Interviewer: The target is a bacterial metallophosphoesterase family protein.

Target sequence: MRIAFISDIHANYEALQTVLEDIETQSIDEIVSLGDIVGYGPNPNECAAVVKERCEKSVLGNHDQAALGLLSTEYFNEIAKQATQWTINNLSEDTKAYLSSLPFTEKIEDVRLNHSSPLDPEKWTYVLTLEEAKRQFAGFDERICFIGHSHVPIVLEQGAERPSAIRYPSDEPLELFPDRRYIVNVGSVGQPRDRDPRSAYVWYDTQLQTLCLRRLDYEVQTVREKIREAGLPEFLGNRLVEGM

Starting minibinder: MKVIADESGKKFIFIGKNLTAIVIKIDENKYFVLTIRKNGESKSYIKEGEPWQVLDFVMDEVLAE

The predicted pose of the binder on its target:
């Protein structure tokens, strides 16, 4: 079975549509959303509708929680506060209902699903290092946990007799060892943060035990224009060109 | 971006293209931030927020410069 993992869509409809087109070419059996379907971007309802229709499983992200008014913005910077308030004001009732239905945690077979972290998922912990990954491996029993949140694709391999390792996925299939556990960050569909502006998603082949990172050009200028037209801060569109 | 952390998860070094950020948890929801640019310019301040919000600020705003 080949599973596509999409995350951190951030209401970027053009990036999402490009990812779905690529998915049709990759022999994907199931699509999973790892959250942050909304936030920052100009198309929250369109993205939520697509995720609701197309994804077998979906988990809640912190920007989804904020869009429901369930996360304090006290410490948000001014741009993030403006974007959150705009999203709150523009969510349809159908989108609110869908996002409200999402759990923090899901699983499929030996795969764990969380937006940020399997241990205490509501704390939105960034898993950026092997040190944090070591703590997080105690938070799930499944062999592999797929996450987003950082918008940076990485594979964190649990140490045993060999030391723990960070591995970097690419468009070449990356082999996973069946006797090891992993935390896999799938990157971001709508807001890459690794200085590559191309939309990112990961597929996992359960039979081959391989990962593949997909990076896709999309109509970024269309998204920038939508952000400007919506009255959202222009920075939110401008950074997309840089993969920031 | 490269991130180095201590075992406790309270101290971080973020190494970006144009600057390095040293981030240290000093109290609940309070972090000391020291930035050092390639030109030698440095500054420090206190950033308040939950852990994820402070790290998000560093990645999204500080290292973006």
């Amino acid at each position: 079975m080949r599973i596509a993992f999409i995350s951190d869509i951030h209401a970027n409809y053009e990036a999402l549509q490009t990812v779905l087109e690529d998915i049709e070419t990759q022999s994907i059996d199931e699509i999973v959303s790892l959250g942050d379907i909304v936030g920052y971007g100009p198309n929250p309802n369109e993205c939520a509708a697509v995720v609701k229709e197309r994804c077998e499983k979906s988990v809640l992200g912190n920007h989804d929680q904020a869009a429901l008014g369930l996360l304090s913005t006290e410490y948000f910077n001014e741009i993030a506060k403006q974007a959150t308030q705009w999203t709150i004001n523009n969510l349809s009732e159908d989108t609110k209902a869908y996002l409200s239905s999402l759990p923090f945690t899901e699983k499929i077979e030996d795969v764990r699903l969380n937006h940020s972290s399997p241990l205490d998922p509501e704390k939105w912990t960034y898993v950026l290092t092997l040190e944090e990954a070591k703590r997080q491996f105690a938070g799930f029993d499944e062999r592999i946990c797929f996450i987003g949140h950082s918008h940076v694709p990485i594979v964190l391999e649990q140490g045993a007799e060999r030391p723990s390792a960070i591995r970097y996925p690419s468009d070449e299939p990356l082999e996973l060892f069946p006797d090891r556990r992993y935390i896999v960050n799938v990157g971001s569909v709508g807001q890459p943060r690794d200085r590559d502006p191309r939309s990112a998603y990961v597929w996992y082949d359960t039979q081959l035990q391989t990962l593949c990172l997909r990076r896709l050009d999309y109509e970024v200028q269309t998204v920038r224009e939508k952000i400007r037209e919506a009255g959202l801060p222009e920075f939110l569109g401008n950074r997309l060109v840089e993969g920031m | 971006m490269k991130v180095i952390a201590d075992e406790s998860g309270k101290k971080f070094i973020f190494i970006g293209k144009n600057l390095t950020a040293i981030v240290i948890k000093i109290d609940e929801n309070k972090y000391f931030v020291l930035t050092i640019r390639k030109n030698g310019e440095s500054k420090s301040y206190i950033k308040e927020g939950e852990p994820w919000q402070v790290l998000d600020f560093v990645m999204d705003e500080v290292l973006a410069e």

Designer: All structures and outcomes here come from computation, and none has been measured in an experiment.

Interviewer: The first variant is E7S, in a binder loop where the backbone of E7 hydrogen-bonds to the target's R135. What happens?

Designer: No real change is expected, so the starting design remains the current lead. S7 only grazes the target's E131 and R135, and the hydrogen bond is gone. That suggests neither the bond nor the glutamate's charge contributes much.

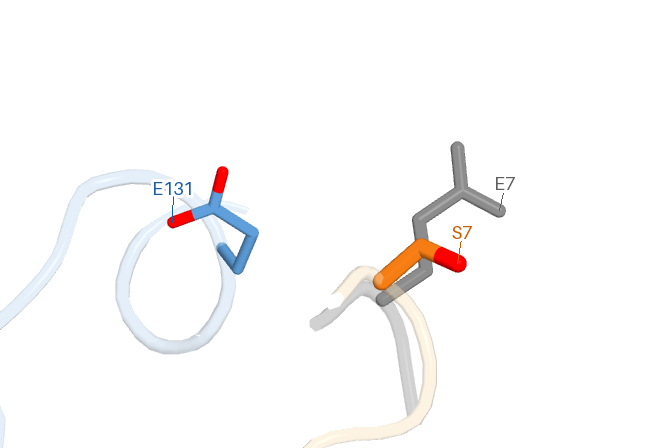
E7S is shown near the target's E131, with the old side chain in gray, the new one in orange and target residues in blue. Only one of the repeated predictions is pictured each time, with dashes for its possible hydrogen bonds; the text counts only contacts that most of the models share.

Interviewer: What about G49D? That loop glycine just brushes the target's Y75.

Designer: It is expected to hurt, and is dropped. D49 lies against Y75, but the binder's E48 and Q53 lose that ring, with Q53 moving to the target's F76. The binder's E61 also loses a hydrogen bond to the target's N77. The aspartate may displace its neighbours while offering a charge poorly suited to an aromatic surface.

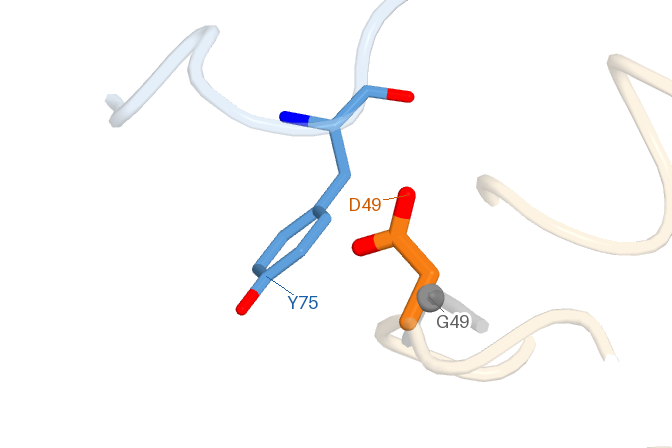
G49D is shown with the target's Y75.

Interviewer: In the binder's helix, M59 rests against the target's Y126 and L128. How does M59Q fare?

Designer: The substitution is expected to hurt badly, and methionine stays. The binder can no longer be placed reliably, so there are no new contacts to interpret. Glutamine is similar in length, but its polar amide probably suits this hydrophobic patch poorly.

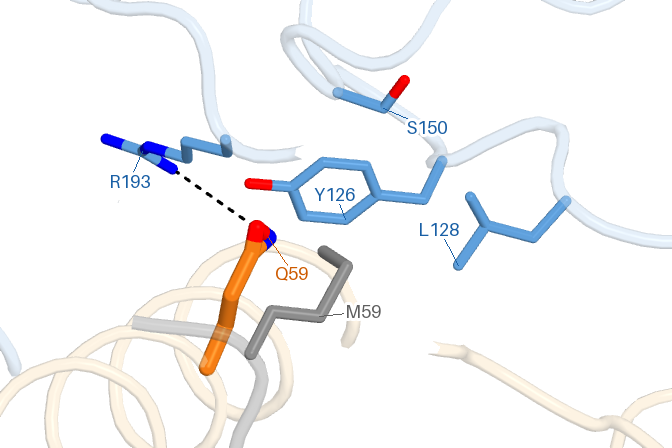
M59Q is shown with the target's Y126, L128, S150 and R193.

Interviewer: And V3L? The valine, on the binder's first strand, touches the target's L128 and T129.

Designer: Leucine is expected to hurt, so V3 is retained. L3 reaches L128 but loses T129. Valine's compact, beta-branched shape likely fits this spot better, and it also tends to favor a strand.

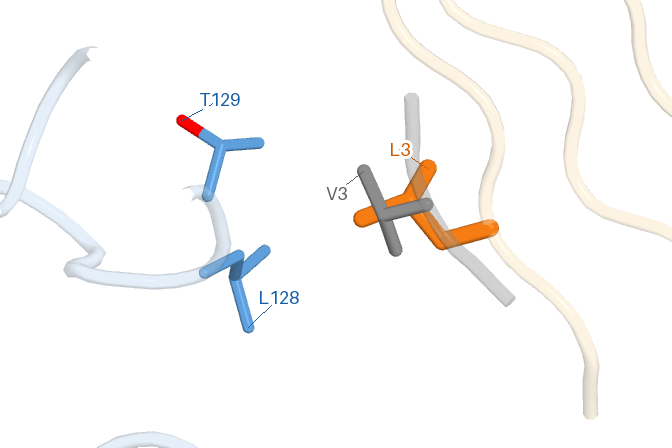
V3L is shown with the target's L128 and T129.

Interviewer: E48 sits on the binder's fifth strand, against the target's Y75. What does E48V do?

Designer: It is expected to help greatly, and this variant becomes the current lead. V48 keeps the contact with Y75, presumably giving the ring a nonpolar partner without a carboxylate to desolvate. The gain comes even though the binder's Q53 leaves Y75 and its E61 leaves the target's N77, so those contacts look dispensable.

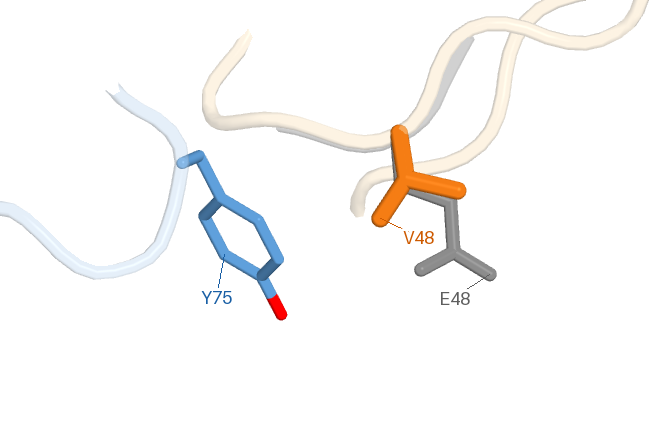
E48V is shown with the target's Y75.

Interviewer: With V48 in place, what about G9K? This loop glycine makes only glancing contact with the target's R135.

Designer: Lysine is expected to hurt a great deal, and is not kept. K9 finds no lasting partner, and the binder's E7 loses its backbone hydrogen bond to R135. E7S gave up that bond harmlessly, so the contacts don't explain the result. Perhaps the loop needs glycine's backbone freedom, or a positive charge is unwelcome near the arginine.

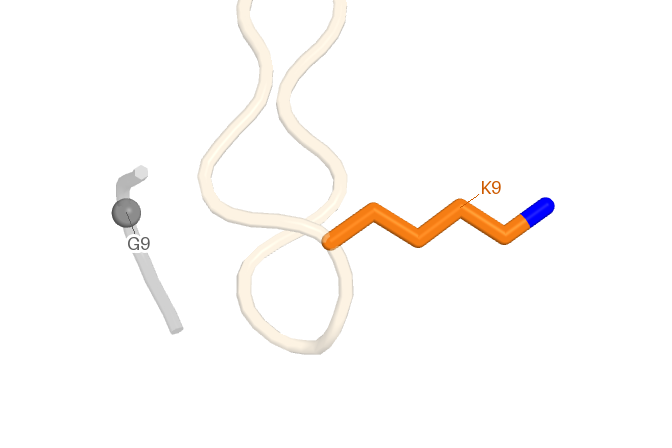
G9K is shown with the old binder laid onto the new pose, and no target residue is close enough to be drawn.

Interviewer: How about M59Y, replacing the methionine that touches the target's Y126 and L128?

Designer: This is expected to hurt severely, and the current lead stands. The prediction gives no trustworthy arrangement of the complex. A rigid, bulky ring may be unable to settle where the flexible methionine does.

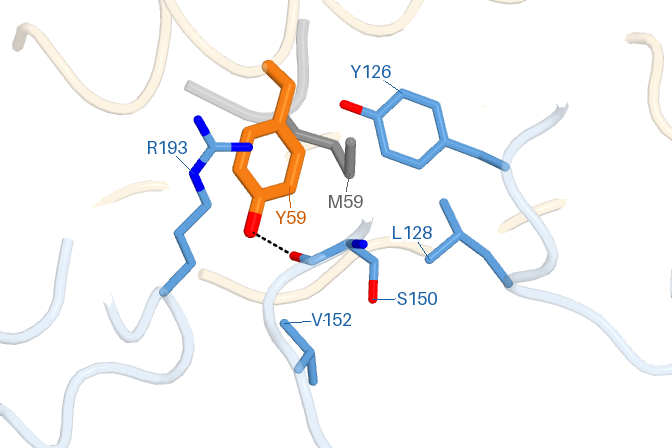
M59Y is shown with the target's Y126, L128, S150, V152 and R193.

Interviewer: Near the end of the binder's helix, A64 skims the target's R195 and M244. What comes of A64K?

Designer: It is expected to make little difference, so alanine stays. K64 reaches the target's F235, but a flexible side chain at the edge of the interface probably gains little from such a contact.

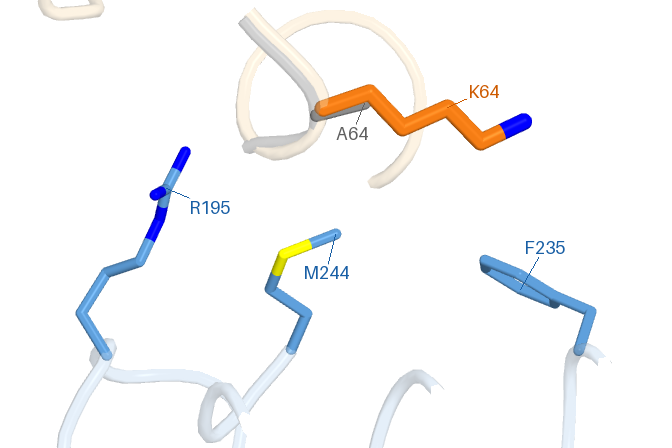
A64K is shown with the target's R195, F235 and M244.

Interviewer: F14, on the binder's second strand, leans on the target's L128. What is the outlook for F14H?

Designer: Histidine is expected to hurt heavily, and is set aside. The binder's position on the target becomes uncertain. A smaller, more polar ring is likely a poor partner for leucine, and it may also support the binder's own core less well.

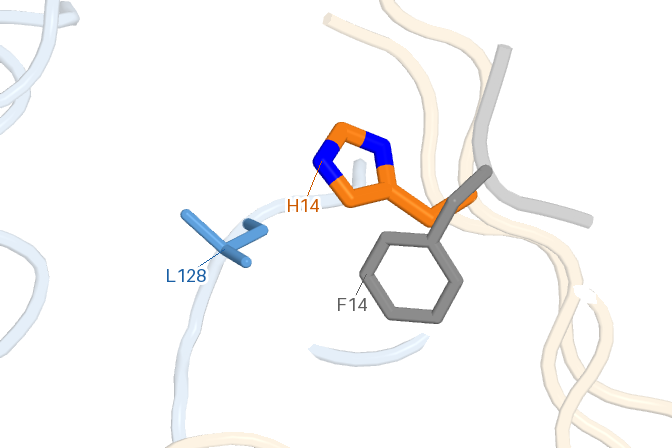
F14H is shown with the target's L128.

Interviewer: In the current lead, Q53 in the binder's helix contacts the target's F76. And Q53V?

Designer: That one is expected to help, and it joins V48 in the current lead. V53 touches both Y75 and F76 on the target. A compact hydrophobic side chain plausibly nestles against these rings better than a polar amide does.

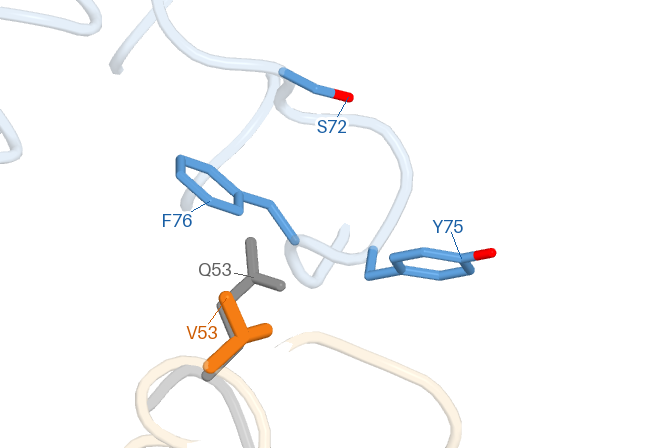
Q53V is shown with the target's S72, Y75 and F76.

Interviewer: The binder's L63 lies along the target's R193, and its backbone hydrogen-bonds to the target's R195. How does L63F compare?

Designer: It is expected to hurt, so leucine remains. F63 keeps both interactions, which leaves the contacts with no explanation to offer. The larger ring may simply fit less comfortably beside the arginines.

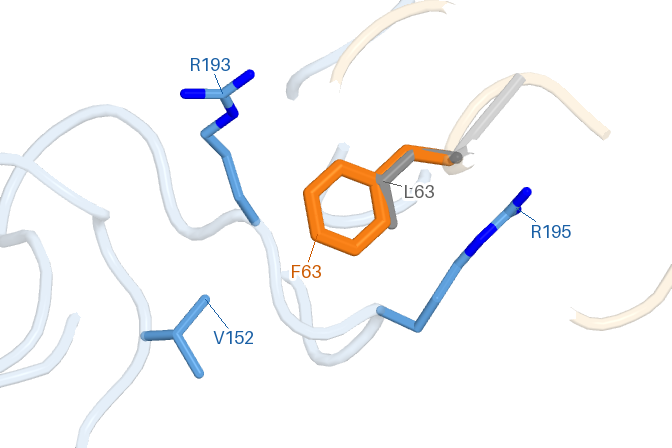
L63F is shown with the target's V152, R193 and R195.

Interviewer: What about M59Y now that the binder carries V53? The methionine still touches the target's Y126 and L128.

Designer: Again it is expected to hurt, though less drastically, and it is not adopted. This time there is a pose to inspect. Y59 lies against the target's R193 and hydrogen-bonds to its backbone, while the binder's L63 gains side-chain contacts with the target's R195 and M244. But position 59 leaves both its old partners, the binder's F14 loses L128, and its L55 loses Y126. The new contacts apparently cannot make up for disturbing that hydrophobic cluster.

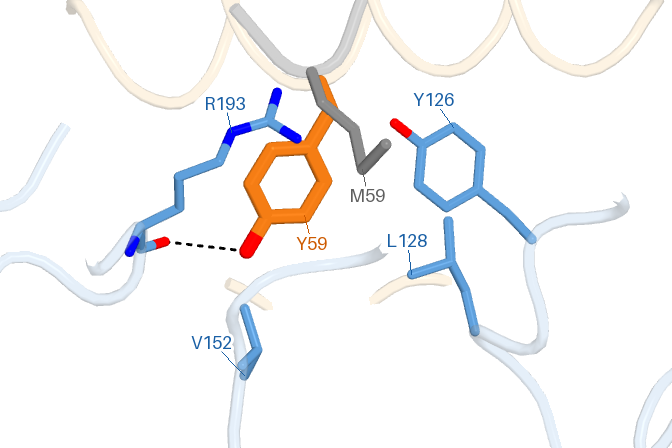
M59Y is shown with the target's Y126, L128, V152 and R193.

Interviewer: And F14W, at the phenylalanine that meets the target's L128?

Designer: Tryptophan is expected to hurt, so F14 stays. W14 still touches L128, but the binder's V3 and M59 lose it. M59 also trades the target's Y126 for R193, and the binder's D60 gains a salt bridge to the target's R239. The larger ring seems to crowd out its neighbours. Taken with histidine, this suggests that both size and nonpolar character matter here.

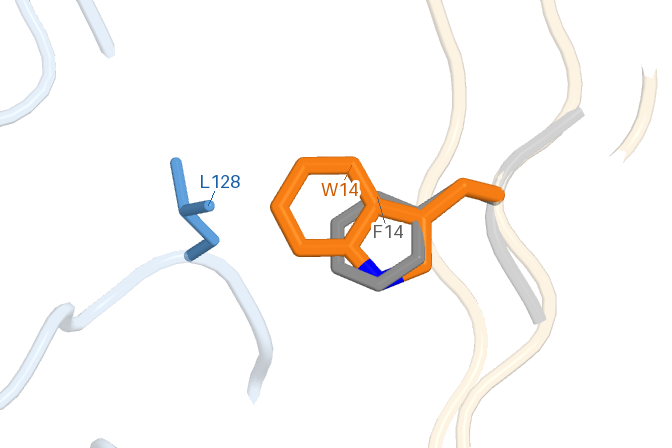
F14W is shown with the target's L128.

Interviewer: L55, in the binder's helix, sits against the target's Y126. What does L55Y bring?

Designer: The change is expected to hurt, and the current lead keeps its leucine. Y55 still meets Y126, while the binder's F14 loses the target's L128. Tyrosine may be too bulky or too polar for this space.

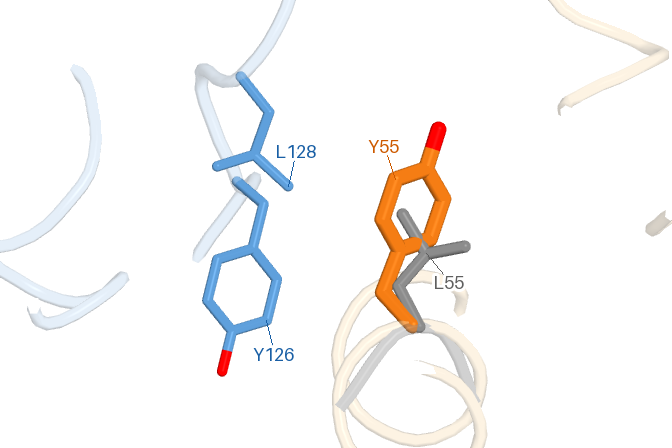
L55Y is shown with the target's Y126 and L128.

Interviewer: What if that same leucine beside the target's Y126 gets the substitution L55I?

Designer: It is expected neither to help nor to hurt, and is not carried forward. I55 holds on to Y126. The binder's F14 loses L128 here too, so that loss alone cannot account for the tyrosine result. More likely, the position prefers an aliphatic side chain of about leucine's size.

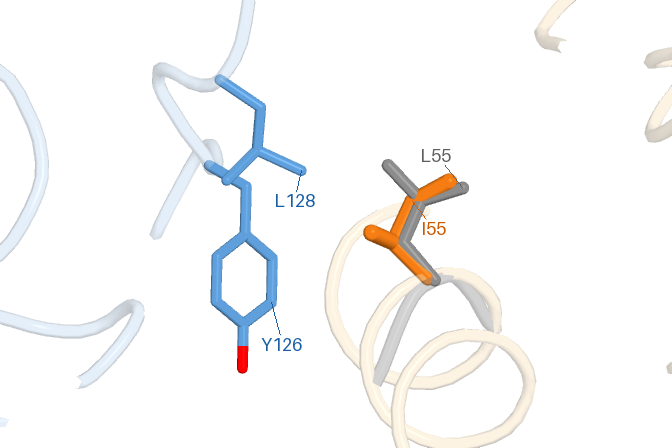
L55I is shown with the target's Y126 and L128.

Interviewer: How does M59V do in place of the methionine spanning the target's Y126 and L128?

Designer: Valine is expected to hurt sharply, so M59 is kept. No dependable binding pose emerges. Valine is hydrophobic, but probably too short to span the patch, and it is less suited to a helix. With glutamine and tyrosine, this points to a need for length, flexibility and nonpolar character together.

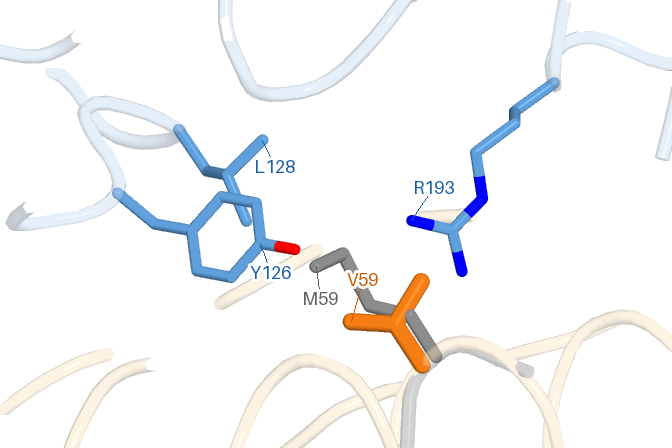
M59V is shown with the target's Y126, L128 and R193.

Interviewer: Which design comes out best overall?

Designer: The one carrying E48V and Q53V. It is predicted to be far better than the start, and its interface is modelled with confidence.

Final sequence: MKVIADESGKKFIFIGKNLTAIVIKIDENKYFVLTIRKNGESKSYIKVGEPWVVLDFVMDEVLAE

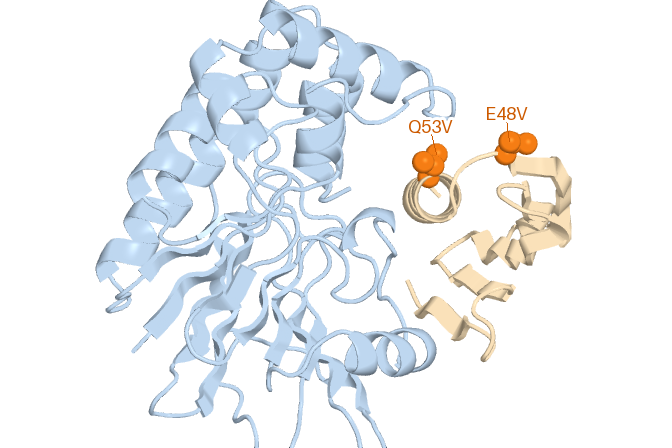
The whole final complex is shown with the target in pale blue, the binder in pale orange and the side chains that differ from the start as orange spheres.

Interviewer: So what does this target want from a binder?

Designer: The predictions favor small hydrophobic side chains against the target's Y75 and F76, as the binder's V48 and V53 provide, with glycine rather than aspartate at position 49. Around the target's Y126 and L128, they favor a closely fitted nonpolar cluster on the binder: valine at 3, phenylalanine at 14, leucine or isoleucine at 55 and, especially, methionine at 59.

In the model, the binder's W52 lies against the target's N62, L71, F76, W124 and Y126. The binder's D56 hydrogen-bonds to Y126, and both D56 and D60 form salt bridges with the target's R193. These three binder positions are never varied, so the case for tryptophan and the two acids rests on contacts alone. The binder's L63 adds a contact with R193 and a backbone hydrogen bond to the target's R195, while its positions 7 and 64 tolerate the substitutions tried.

The predictions argue against polar replacements in the hydrophobic cluster, larger rings at binder positions 14, 55, 59 and 63, a short side chain at 59, and lysine in place of G9. They favor a close fit to the target's hydrophobic patches over extra contacts at the rim.